# Which mutations help an antibody Fv bind this RelE/ParE family toxin?

The target is a type II toxin-antitoxin system toxin of the RelE/ParE family, from Planctomycetales:
MSRRVSLTDRARRQLDDAAEWWSKNRSAEQAERWADLFTQAILDLGESAQRQPRARESKSLPIELRELLFGLGKKPSHRALFAIRPDQVVVYAIRHVSQSDVGIDDL

Starting antibody Fv, numbered sequentially along each chain (H: heavy, L: light):
VH: QVQLVQSGAEVKKPGASVKVSCKASGYTFTSYGIHWVRQAPGQGLEYMGWISTAGGNTNYAQKFQGRVTMTRDTSISTVYMEVRRLRSDDTAVYYCATSDYEDSVWGQGTLVTVSS VL: DIVMTQSPSSLSASVGDRVTITCRASQNIFLFLHWYQHEPGKAPKLLIYAAKKLKGGVTSRFSGSGSGTDFTLTISTLQPEDFATYYCLQLISPPVTFGGGTKVDIK

Predicted structure:
């Protein structure tokens, strides 16, 4: 059995914003491919979350935040920031890799 | 081996409350939260809410806010779901289910009949 | 709340037919969708998780497709045991919501 994986409202909006950027600036087909593969990777956290590295922000936050890096090419473009709870994985943020560090007010 | 066993059928009058139990076995109880879902006669499945078995925090569907309470007792691996101020349209089979994506496990269902 | 709209609400088909059931979400839910089969007198049975992945032990006659807001469950070769009601379910954000169901009657 794997843990439930869910997104906060903020993380869901960030994922939607990222997918919309792809659709608008590349193509609907590339947006769909990106979103499908990234959300498959996010859903796989139900089994793999404990194997993902701690996010750099984790040291300055009151929770242990981990990151999933994802990109269609050789370099990751986005990160999903999540925490592991005993009975679920919660994704708090979806960020482009070039964005500044997440603080408590961003979660 | 994973199993959810629910308490038996109940008959209640309007205005009463009912508390249905759901006992888990075959896995670490605090590793998976529990959903509650019901089905009234002739109707579709209706989501009621979820409880974290580790922390006890809950999330209820809007329709059930204020009438439903979910609790758990980790010492006996059991979740409880209580519906207060019962109405005749609360007559349904009530199910508990694990909250995993790949292998959801469901209880056998508990018929609650509300009649005057 | 994210509203899930299923169609059709019911259908009749012959053994051997290809059956298609659709589900539409009121918001982008990416791949956070499950398909359930529900037979009278039994607990619901998971068929497809993460929109497209077949649950272990489920016959390969069932398949899921789609992402975002539009999803399809397909039964490639309808069998007598497939008489049931089928539900989609979104899991991206609380509260979890079901579609209204599709009752499949065998001619």
């Amino acid at each position: 059995m794997s843990r439930r994986v869910s997104l906060t409202d903020r993380a869901r909006r960030q994922l939607d914003d990222a997918a919309e950027w792809w659709s608008k600036n590349r193509s609907a087909e590339q947006a769909e491919r990106w979103a499908d593969l990234f959300t498959q990777a996010i859903l796989d956290l139900g089994e793999s979350a404990q194997r993902q590295p701690r996010a750099r922000e984790s040291k300055s936050l009151p929770i242990e935040l981990r990151e999933l890096l994802f990109g269609l090419g050789k370099k990751p473009s986005h990160r999903a920031l999540f925490a592991i709870r005993p009975d679920q994985v919660v994704v708090y943020a979806i960020r482009h890799v070039s964005q500044s560090d997440v603080g408590i007010d961003d979660l | 081996q994973v199993q959810l066993v629910q308490s038996g059928a109940e008959v209640k009058k309007p205005g009463a409350s009912v508390k249905v139990s759901c006992k888990a076995s075959g896995y670490t109880f605090t590793s998976y939260g529990i959903h509650w879902v019901r089905q009234a006669p002739g109707q579709g499945l209706e989501y009621m809410g979820w409880i974290s078995t580790a922390g006890g925090n809950t999330n209820y569907a809007q329709k059930f806010q204020g009438r439903v309470t979910m609790t758990r007792d980790t010492s006996i691996s059991t979740v409880y779901m209580e519906v207060r101020r019962l109405r005749s349209d609360d007559t349904a089979v009530y199910y508990c289910a694990t909250s995993d994506y790949e292998d959801s496990v469901w209880g056998q269902g508990t018929l609650v009949t509300v009649s005057s | 709340d994210i509203v899930m709209t299923q169609s059709p609400s019911s259908l009749s088909a012959s053994v051997g037919d290809r059956v298609t059931i659709t589900c539409r979400a009121s918001q982008n839910i990416f791949l956070f969708l499950h398909w359930y089969q529900h037979e009278p007198g039994k607990a619901p049975k998971l068929l497809i998780y993460a929109a497209k992945k077949l649950k272990g032990g489920v016959t390969s006659r069932f398949s899921g497709s789609g992402s975002g807001t539009d999803f399809t469950l397909t039964i490639s070769t309808l069998q007598p045991e497939d008489f049931a009601t089928y539900y989609c379910l979104q899991l991206i954000s609380p509260p979890v919501t079901f579609g209204g169901g599709t009752k499949v009657d065998i001619k």

Structures and outcomes here were all computed, not measured, so read every effect on binding as a model's prediction.

## H:Y32H / L:L91D

This candidate ranked far better than the starting design, and both mutations were carried forward. In CDR-H1, H:Y32 had hydrogen-bonded to the backbone of target M1 and packed against M1 and S2; H:H32 kept only a light contact with target D87. In CDR-L3, L:D91 sat near target R4, V5 and S6, much where L:L91 had been. An acid close to the basic R4 probably helped, though the pair can't be separated. Elsewhere, H:S99 now packed on R4, and H:E102 was no longer near the like-charged target E47.

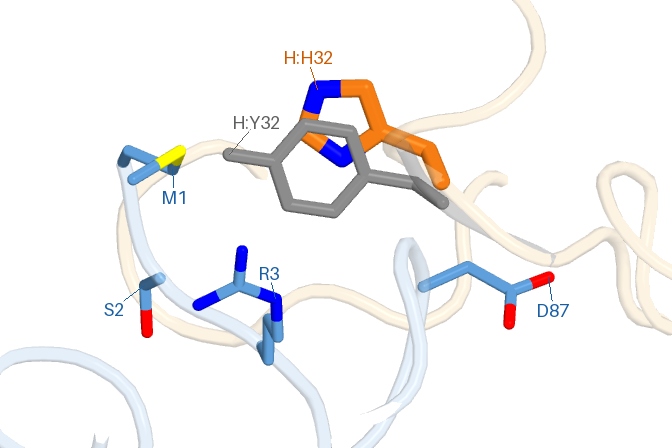
H:Y32H beside target residues M1, S2, R3 and D87, with the old side chain in gray, the new one in orange and the target in blue. Dashes in these pictures mark polar contacts in a single prediction; the discussion ignores those that don't recur across predictions.

## L:F32L / L:P94E

The modelled interaction got much weaker, so the working design stayed as it was. L:F32, in CDR-L1, had packed on target V5, L7 and L43, and L:L32 held on to L43 alone. In CDR-L3, L:P94 had made only a glancing contact with L7, while L:E94 formed a salt bridge with target R4. The likeliest reason for the loss is that leucine, smaller and not aromatic, filled this greasy patch poorly, and the new salt bridge did not make up for it.

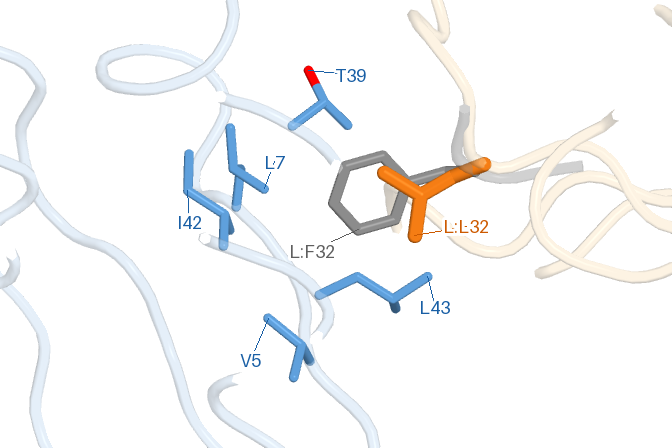
L:F32L beside target residues V5, L7, T39, I42 and L43.

## H:G33Y / H:Y101F

Together these were predicted to be strongly damaging, and neither was kept. H:Y33, in CDR-H1, gained packing on target D87 and Q88 plus a hydrogen bond to Q88, where H:G33 had only grazed D87. In CDR-H3, H:F101 still packed on target R4 but lost L43. Neighbors suffered too: H:W50 gave up its packing on Q88 and H:S99 its packing on R4. Perhaps the bulk added at position 33 disturbed contacts that were already there.

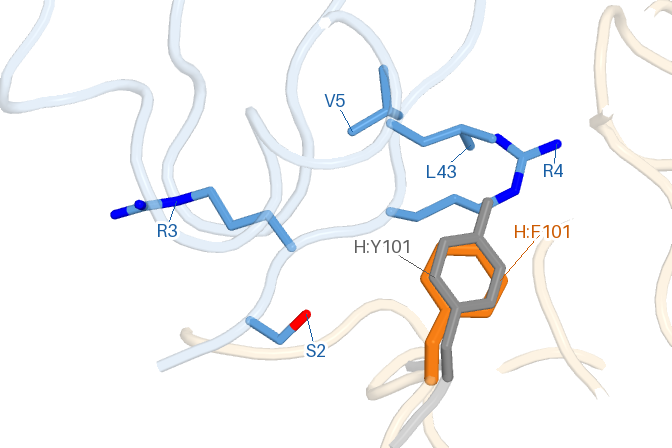
H:Y101F beside target residues S2, R3, R4, V5 and L43.

## H:H32Y / L:F30W

This candidate ranked worse, and the working design was unchanged. The first mutation restored the original tyrosine in CDR-H1, which packed on target M1. In CDR-L1, L:W30 kept everything L:F30 had touched (target L15, D16, A35 and T39) and added A19 and a hydrogen bond to D16. On paper that is a gain, so the contacts at these two positions don't explain the result. The losses lay elsewhere: H:S99 came off R4 and L:L31 came off D36.

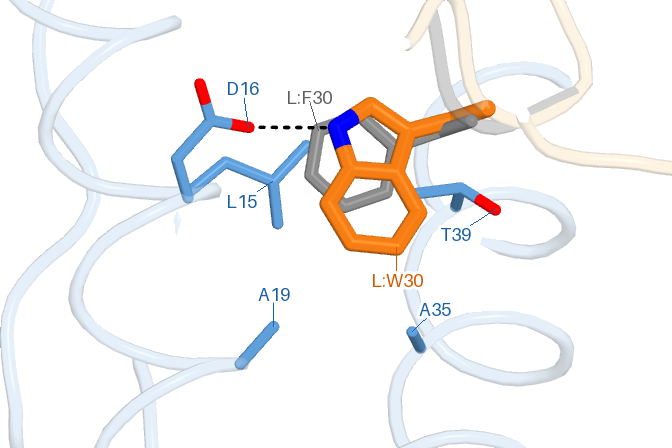
L:F30W beside target residues L15, D16, A19, A35 and T39.

## L:F30Y / L:K53R

Here the pair was predicted to be advantageous, and both mutations joined the working design. L:Y30 still packed on target L15, A35 and T39, and now hydrogen-bonded to D16, both its side chain and its backbone. In CDR-L2, L:R53 kept the salt bridge that L:K53 had made with target D44 and added a hydrogen bond to the backbone of Q40. A plausible reading is that both changes added polar contacts without giving up the old ring packing or the positive charge.

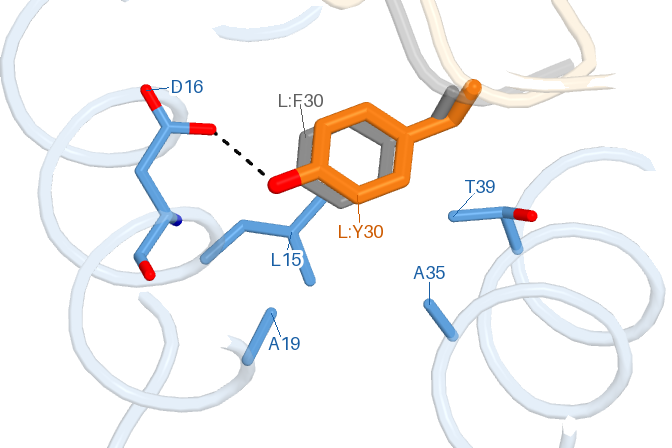
L:F30Y beside target residues L15, D16, A19, A35 and T39.

## L:F32W / L:P94E / L:P95L

The modelled interaction got stronger, and all three mutations were carried forward. L:W32 packed on target L7, T39, I42 and L43 and hydrogen-bonded to the backbone of V5, a wider reach than L:F32 had. L:E94 formed a salt bridge with target R85, whereas L:P94 had made no lasting contact. Position 95 touched nothing steadily before or after. The backbones of L:D91 and L:S93 also picked up hydrogen bonds to R4. A large aromatic side chain probably suits this greasy patch, but the trial doesn't isolate it from L:E94.

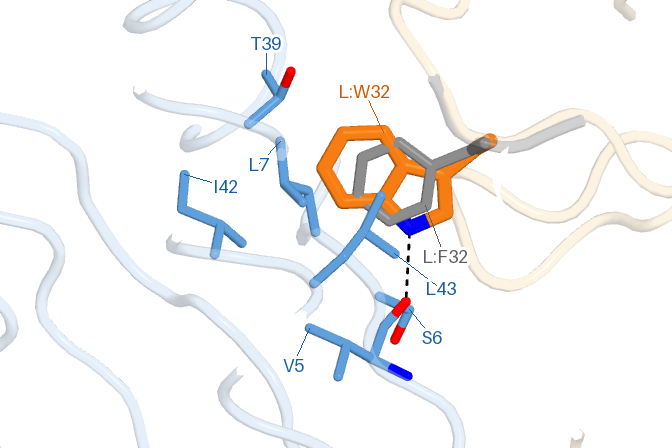
L:F32W beside target residues V5, S6, L7, T39, I42 and L43.

## L:Y30G / L:K52Y

This pair ranked far worse and was dropped. L:G30 lost all of the tyrosine's contacts: the packing on target L15, A35 and T39 and the hydrogen bond to D16. In CDR-L2, L:K52 had formed a salt bridge with target D36; L:Y52 packed on and hydrogen-bonded to Q40 instead. One mutation removed a whole side chain from the interface and the other removed a positive charge facing an acid, so a large loss is unsurprising, though its split is unknown.

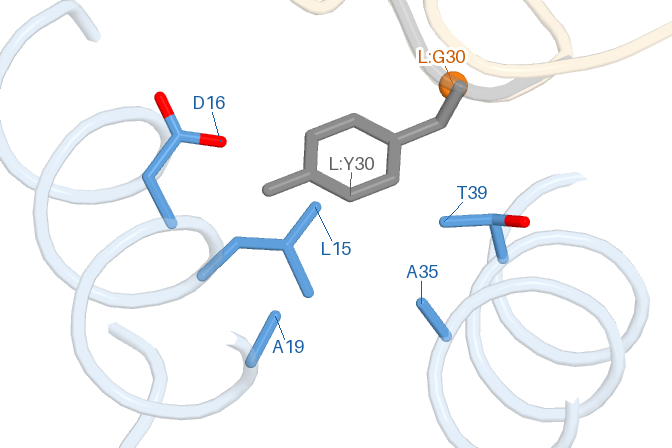
L:Y30G beside target residues L15, D16, A19, A35 and T39.

## L:Y30F / L:R53K

Reverting both positions was predicted to be tolerated, with a rank about level with the working design, which was kept. L:F30 lost the hydrogen bond to target D16 but packed on that residue as well as on L15, A35 and T39. L:K53 kept the salt bridge with D44 and lost only the hydrogen bond to the backbone of Q40. This suggests that the ring and the positive charge matter more than the extra polar contacts.

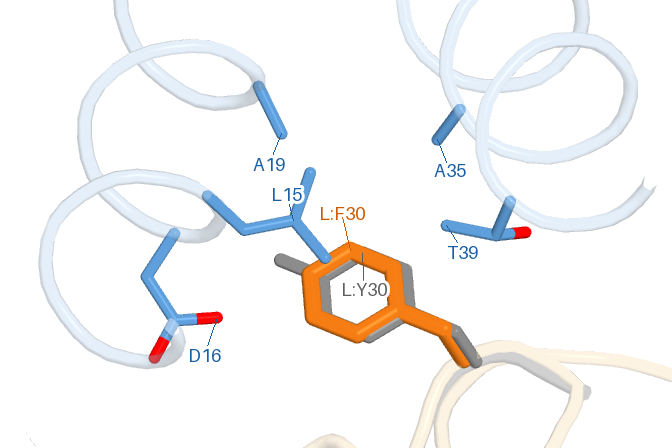
L:Y30F beside target residues L15, D16, A19, A35 and T39.

## H:I51L / L:Y30I / L:L31Y

The modelled interaction became far weaker, and nothing was carried forward. H:L51, in CDR-H2, brushed target D87 just as H:I51 had. L:I30 kept L15 and T39 but lost A35 and the hydrogen bond to D16. L:L31 had packed on target T39, Q40 and L43, whereas L:Y31 turned to D36, packing on it and hydrogen-bonding to it. The probable cost was the loss of an aromatic ring at 30 and of greasy contact at 31, in unknown shares.

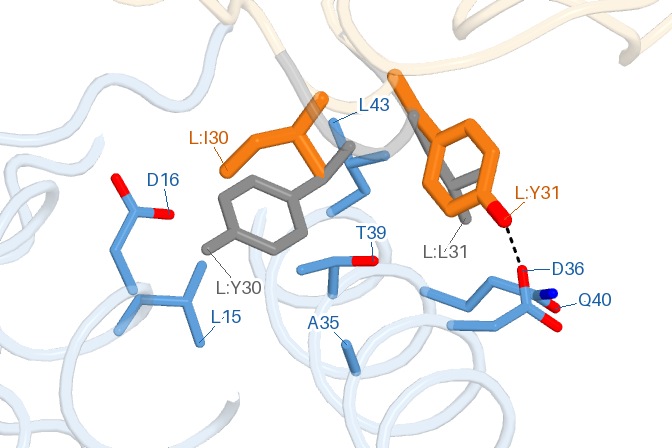
L:Y30I and L:L31Y beside target residues L15, D16, A35, D36, T39, Q40 and L43.

## L:L31H / L:I92Y / L:S93D

This candidate also ranked far worse, leaving the working design in place. The model could not settle on a reliable placement for it, so its new contacts can't be read. What was put at risk is clearer: L:L31's packing on target T39, Q40 and L43, L:I92's backbone pairing with L7 and packing on R12, and the hydrogen bond from L:S93's backbone to R4. Which change did the harm can't be told.

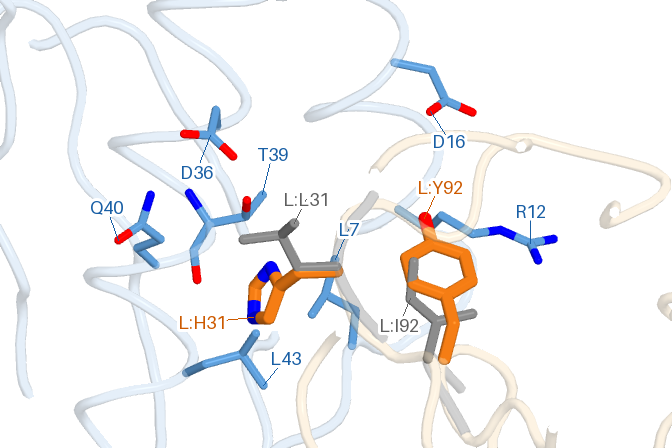
L:L31H and L:I92Y, laid onto the earlier design's pose, beside target residues L7, R12, D16, D36, T39, Q40 and L43.

## H:D100E / L:E94I

The pair ranked worse and was not kept. In CDR-H3, H:D100 had only skimmed target M1, S2 and R3, and H:E100 touched S2 just as lightly. The clearer change was in CDR-L3, where L:E94 had a salt bridge with target R85. L:I94 can't carry a charge, and it offered only a backbone hydrogen bond to R4. Losing that charge pairing is the likelier cause, without being proven.

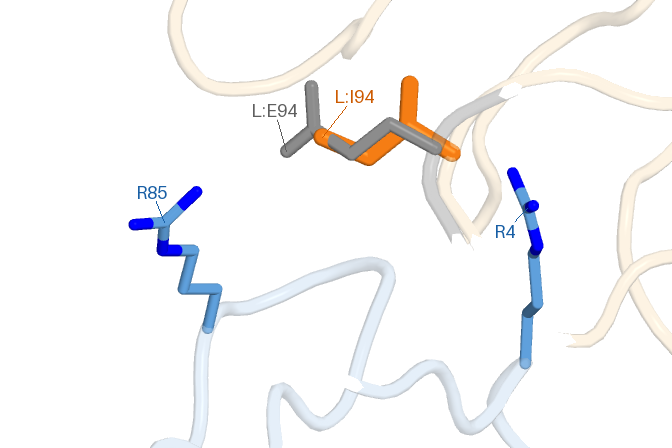
L:E94I beside target residues R4 and R85.

## H:D100P / L:Y30V

Predicted to be highly damaging, this combination was set aside. H:P100 lost the light contacts of H:D100. L:V30 still packed on target L15 and T39, but A35 and the hydrogen bond to D16 were gone. There were gains: H:H32 hydrogen-bonded to the backbone of S2, H:Y101 to the backbone of V5, and L:N28 to D16. They evidently did not compensate, perhaps because valine is too small to replace the ring at position 30.

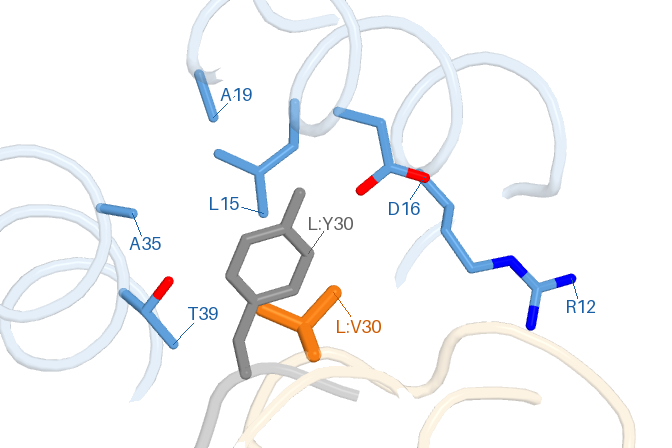
L:Y30V beside target residues R12, L15, D16, A19, A35 and T39.

## H:S99E / L:D91N

This one ranked worse, so the working design stood. H:S99, in CDR-H3, had hydrogen-bonded to the backbone of target D87; H:E99 packed on R4 and formed a salt bridge with it. Meanwhile L:D91 gave up its own salt bridge and backbone hydrogen bond to R4, leaving L:N91 with slight contacts to R4, V5 and S6. In effect the acid facing R4 moved from the light chain to the heavy chain, and the swap seems not to have paid.

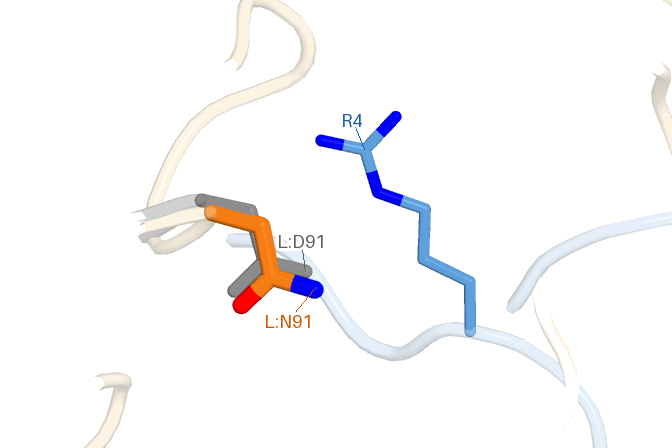
L:D91N beside target residue R4.

## H:S99I / H:D100T / L:S93G

The three together were predicted to be tolerated, ranking about the same as the working design, which was retained. H:I99 lost the hydrogen bond to the backbone of target D87 and only brushed R4, while H:T100 packed on S2 and H:Y101 gained L43. L:G93 kept the hydrogen bond to R4, which makes sense because the backbone makes it, not the side chain.

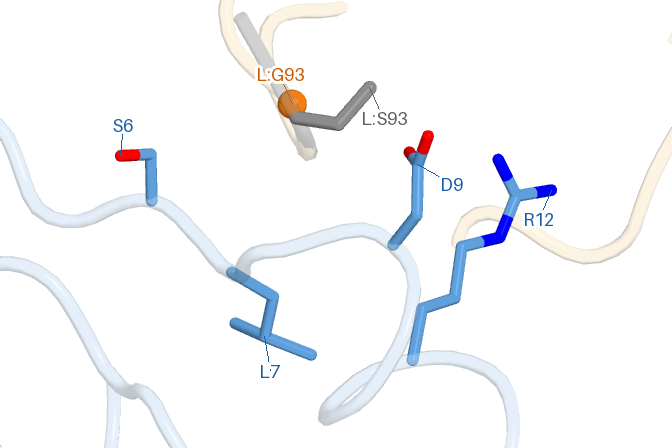
L:S93G beside target residues S6, L7, D9 and R12.

## L:K52A / L:D91N

The modelled interaction got much weaker, and neither mutation was adopted. L:A52 lost the salt bridge to target D36 and touched nothing steadily. L:N91 kept its backbone hydrogen bond to R4 but not the salt bridge. Both changes replaced a charged side chain with a neutral one opposite a residue of opposite charge, which probably explains the drop, though not how it divides.

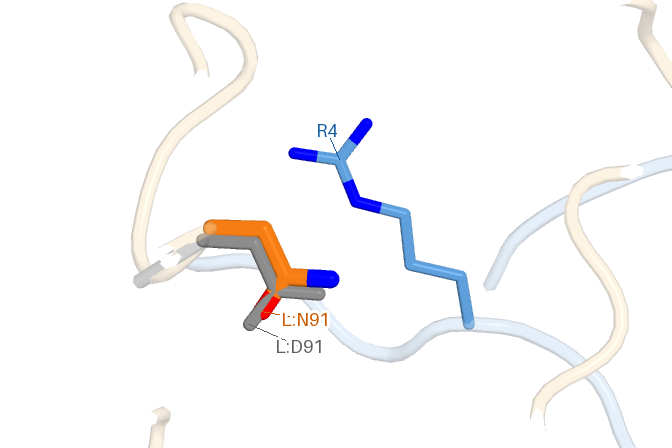
L:D91N, made alongside L:K52A, beside target residue R4.

## H:D100W / H:Y101T / L:I92R

This candidate ranked far worse, and the working design held. The binder was modelled in a different pose, so contacts can't be compared one for one. H:W100 and H:T101 made no lasting contact, whereas H:Y101 had packed on target R4 and paired with S2 through its backbone. L:R92 formed a salt bridge with target E20 in place of L:I92's backbone pairing with L7 and packing on R12. Putting a positive charge where the neighbor had been R12 may have disfavored the old pose.

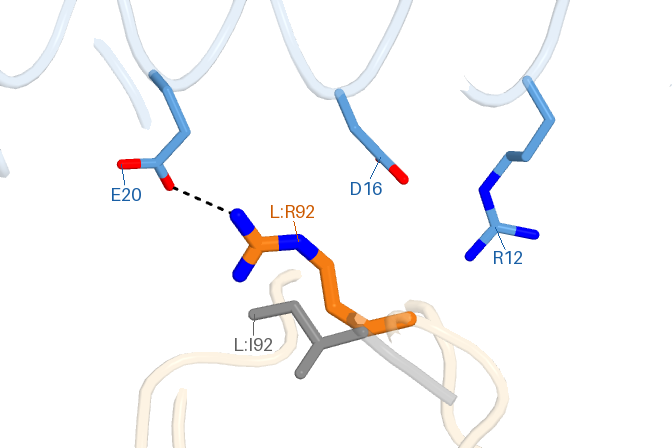
L:I92R, with the old binder laid onto the new pose, beside target residues R12, D16 and E20.

## L:D91E / L:V96Y

Ranked worse, this pair was not carried forward. L:E91 kept the negative charge but lost the salt bridge and backbone hydrogen bond to target R4, touching only the edges of R4 and V5. L:Y96 packed on R4, which L:V96 had just grazed, while L:S93 lost its backbone hydrogen bond to R4. The longer acid may simply fit less well here than aspartate.

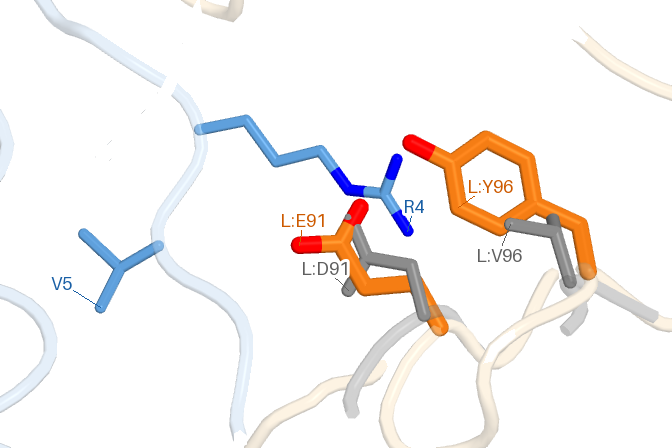
L:D91E and L:V96Y beside target residues R4 and V5.

## The final design

The best design overall was the one reached with L:F32W / L:P94E / L:P95L, and it ranked far better than the start. Its predicted interface is a confident one.

Final design, VH then VL:
VH: QVQLVQSGAEVKKPGASVKVSCKASGYTFTSHGIHWVRQAPGQGLEYMGWISTAGGNTNYAQKFQGRVTMTRDTSISTVYMEVRRLRSDDTAVYYCATSDYEDSVWGQGTLVTVSS VL: DIVMTQSPSSLSASVGDRVTITCRASQNIYLWLHWYQHEPGKAPKLLIYAAKRLKGGVTSRFSGSGSGTDFTLTISTLQPEDFATYYCLQDISELVTFGGGTKVDIK

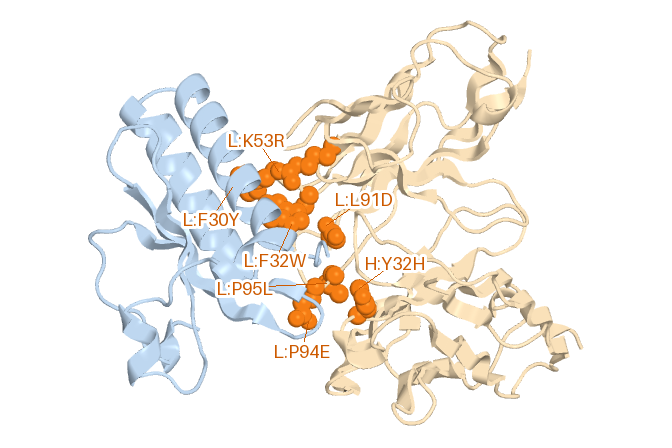
The whole final complex, with the target in pale blue, the binder in pale orange and the side chains that differ from the start as orange spheres.

## What this target wants from a binder

The predictions favor a light chain that carries most of the interface. Position L:30 wants an aromatic ring against target L15, A35 and T39: tyrosine and phenylalanine ranked about level, tryptophan fared worse in a pair, and glycine, isoleucine and valine each appeared in far weaker candidates. L:32 favors a large aromatic, with tryptophan in the best design, against L7, T39, I42 and L43. L:31 looks best left as leucine.

Charge should complement the target. Keep a lysine at L:52 for D36, and a lysine or arginine at L:53 for D44. Aspartate at L:91 suits R4, since asparagine and glutamate both came with worse ranks. Glutamate at L:94 can reach R85, but it did not rescue a leucine at L:32. Isoleucine at L:92 is worth keeping, as tyrosine and arginine there both came in far weaker candidates.

On the heavy chain, H:Y101 seems worth preserving and H:G33 is best left small. H:99 and H:100 have some freedom, but proline and tryptophan at H:100 came with large losses. Avoid shrinking the light chain's aromatics, neutralizing its charged contacts or trading one good contact for another. Most of these mutations were tested in combination, so treat the position-by-position advice as likely, not settled.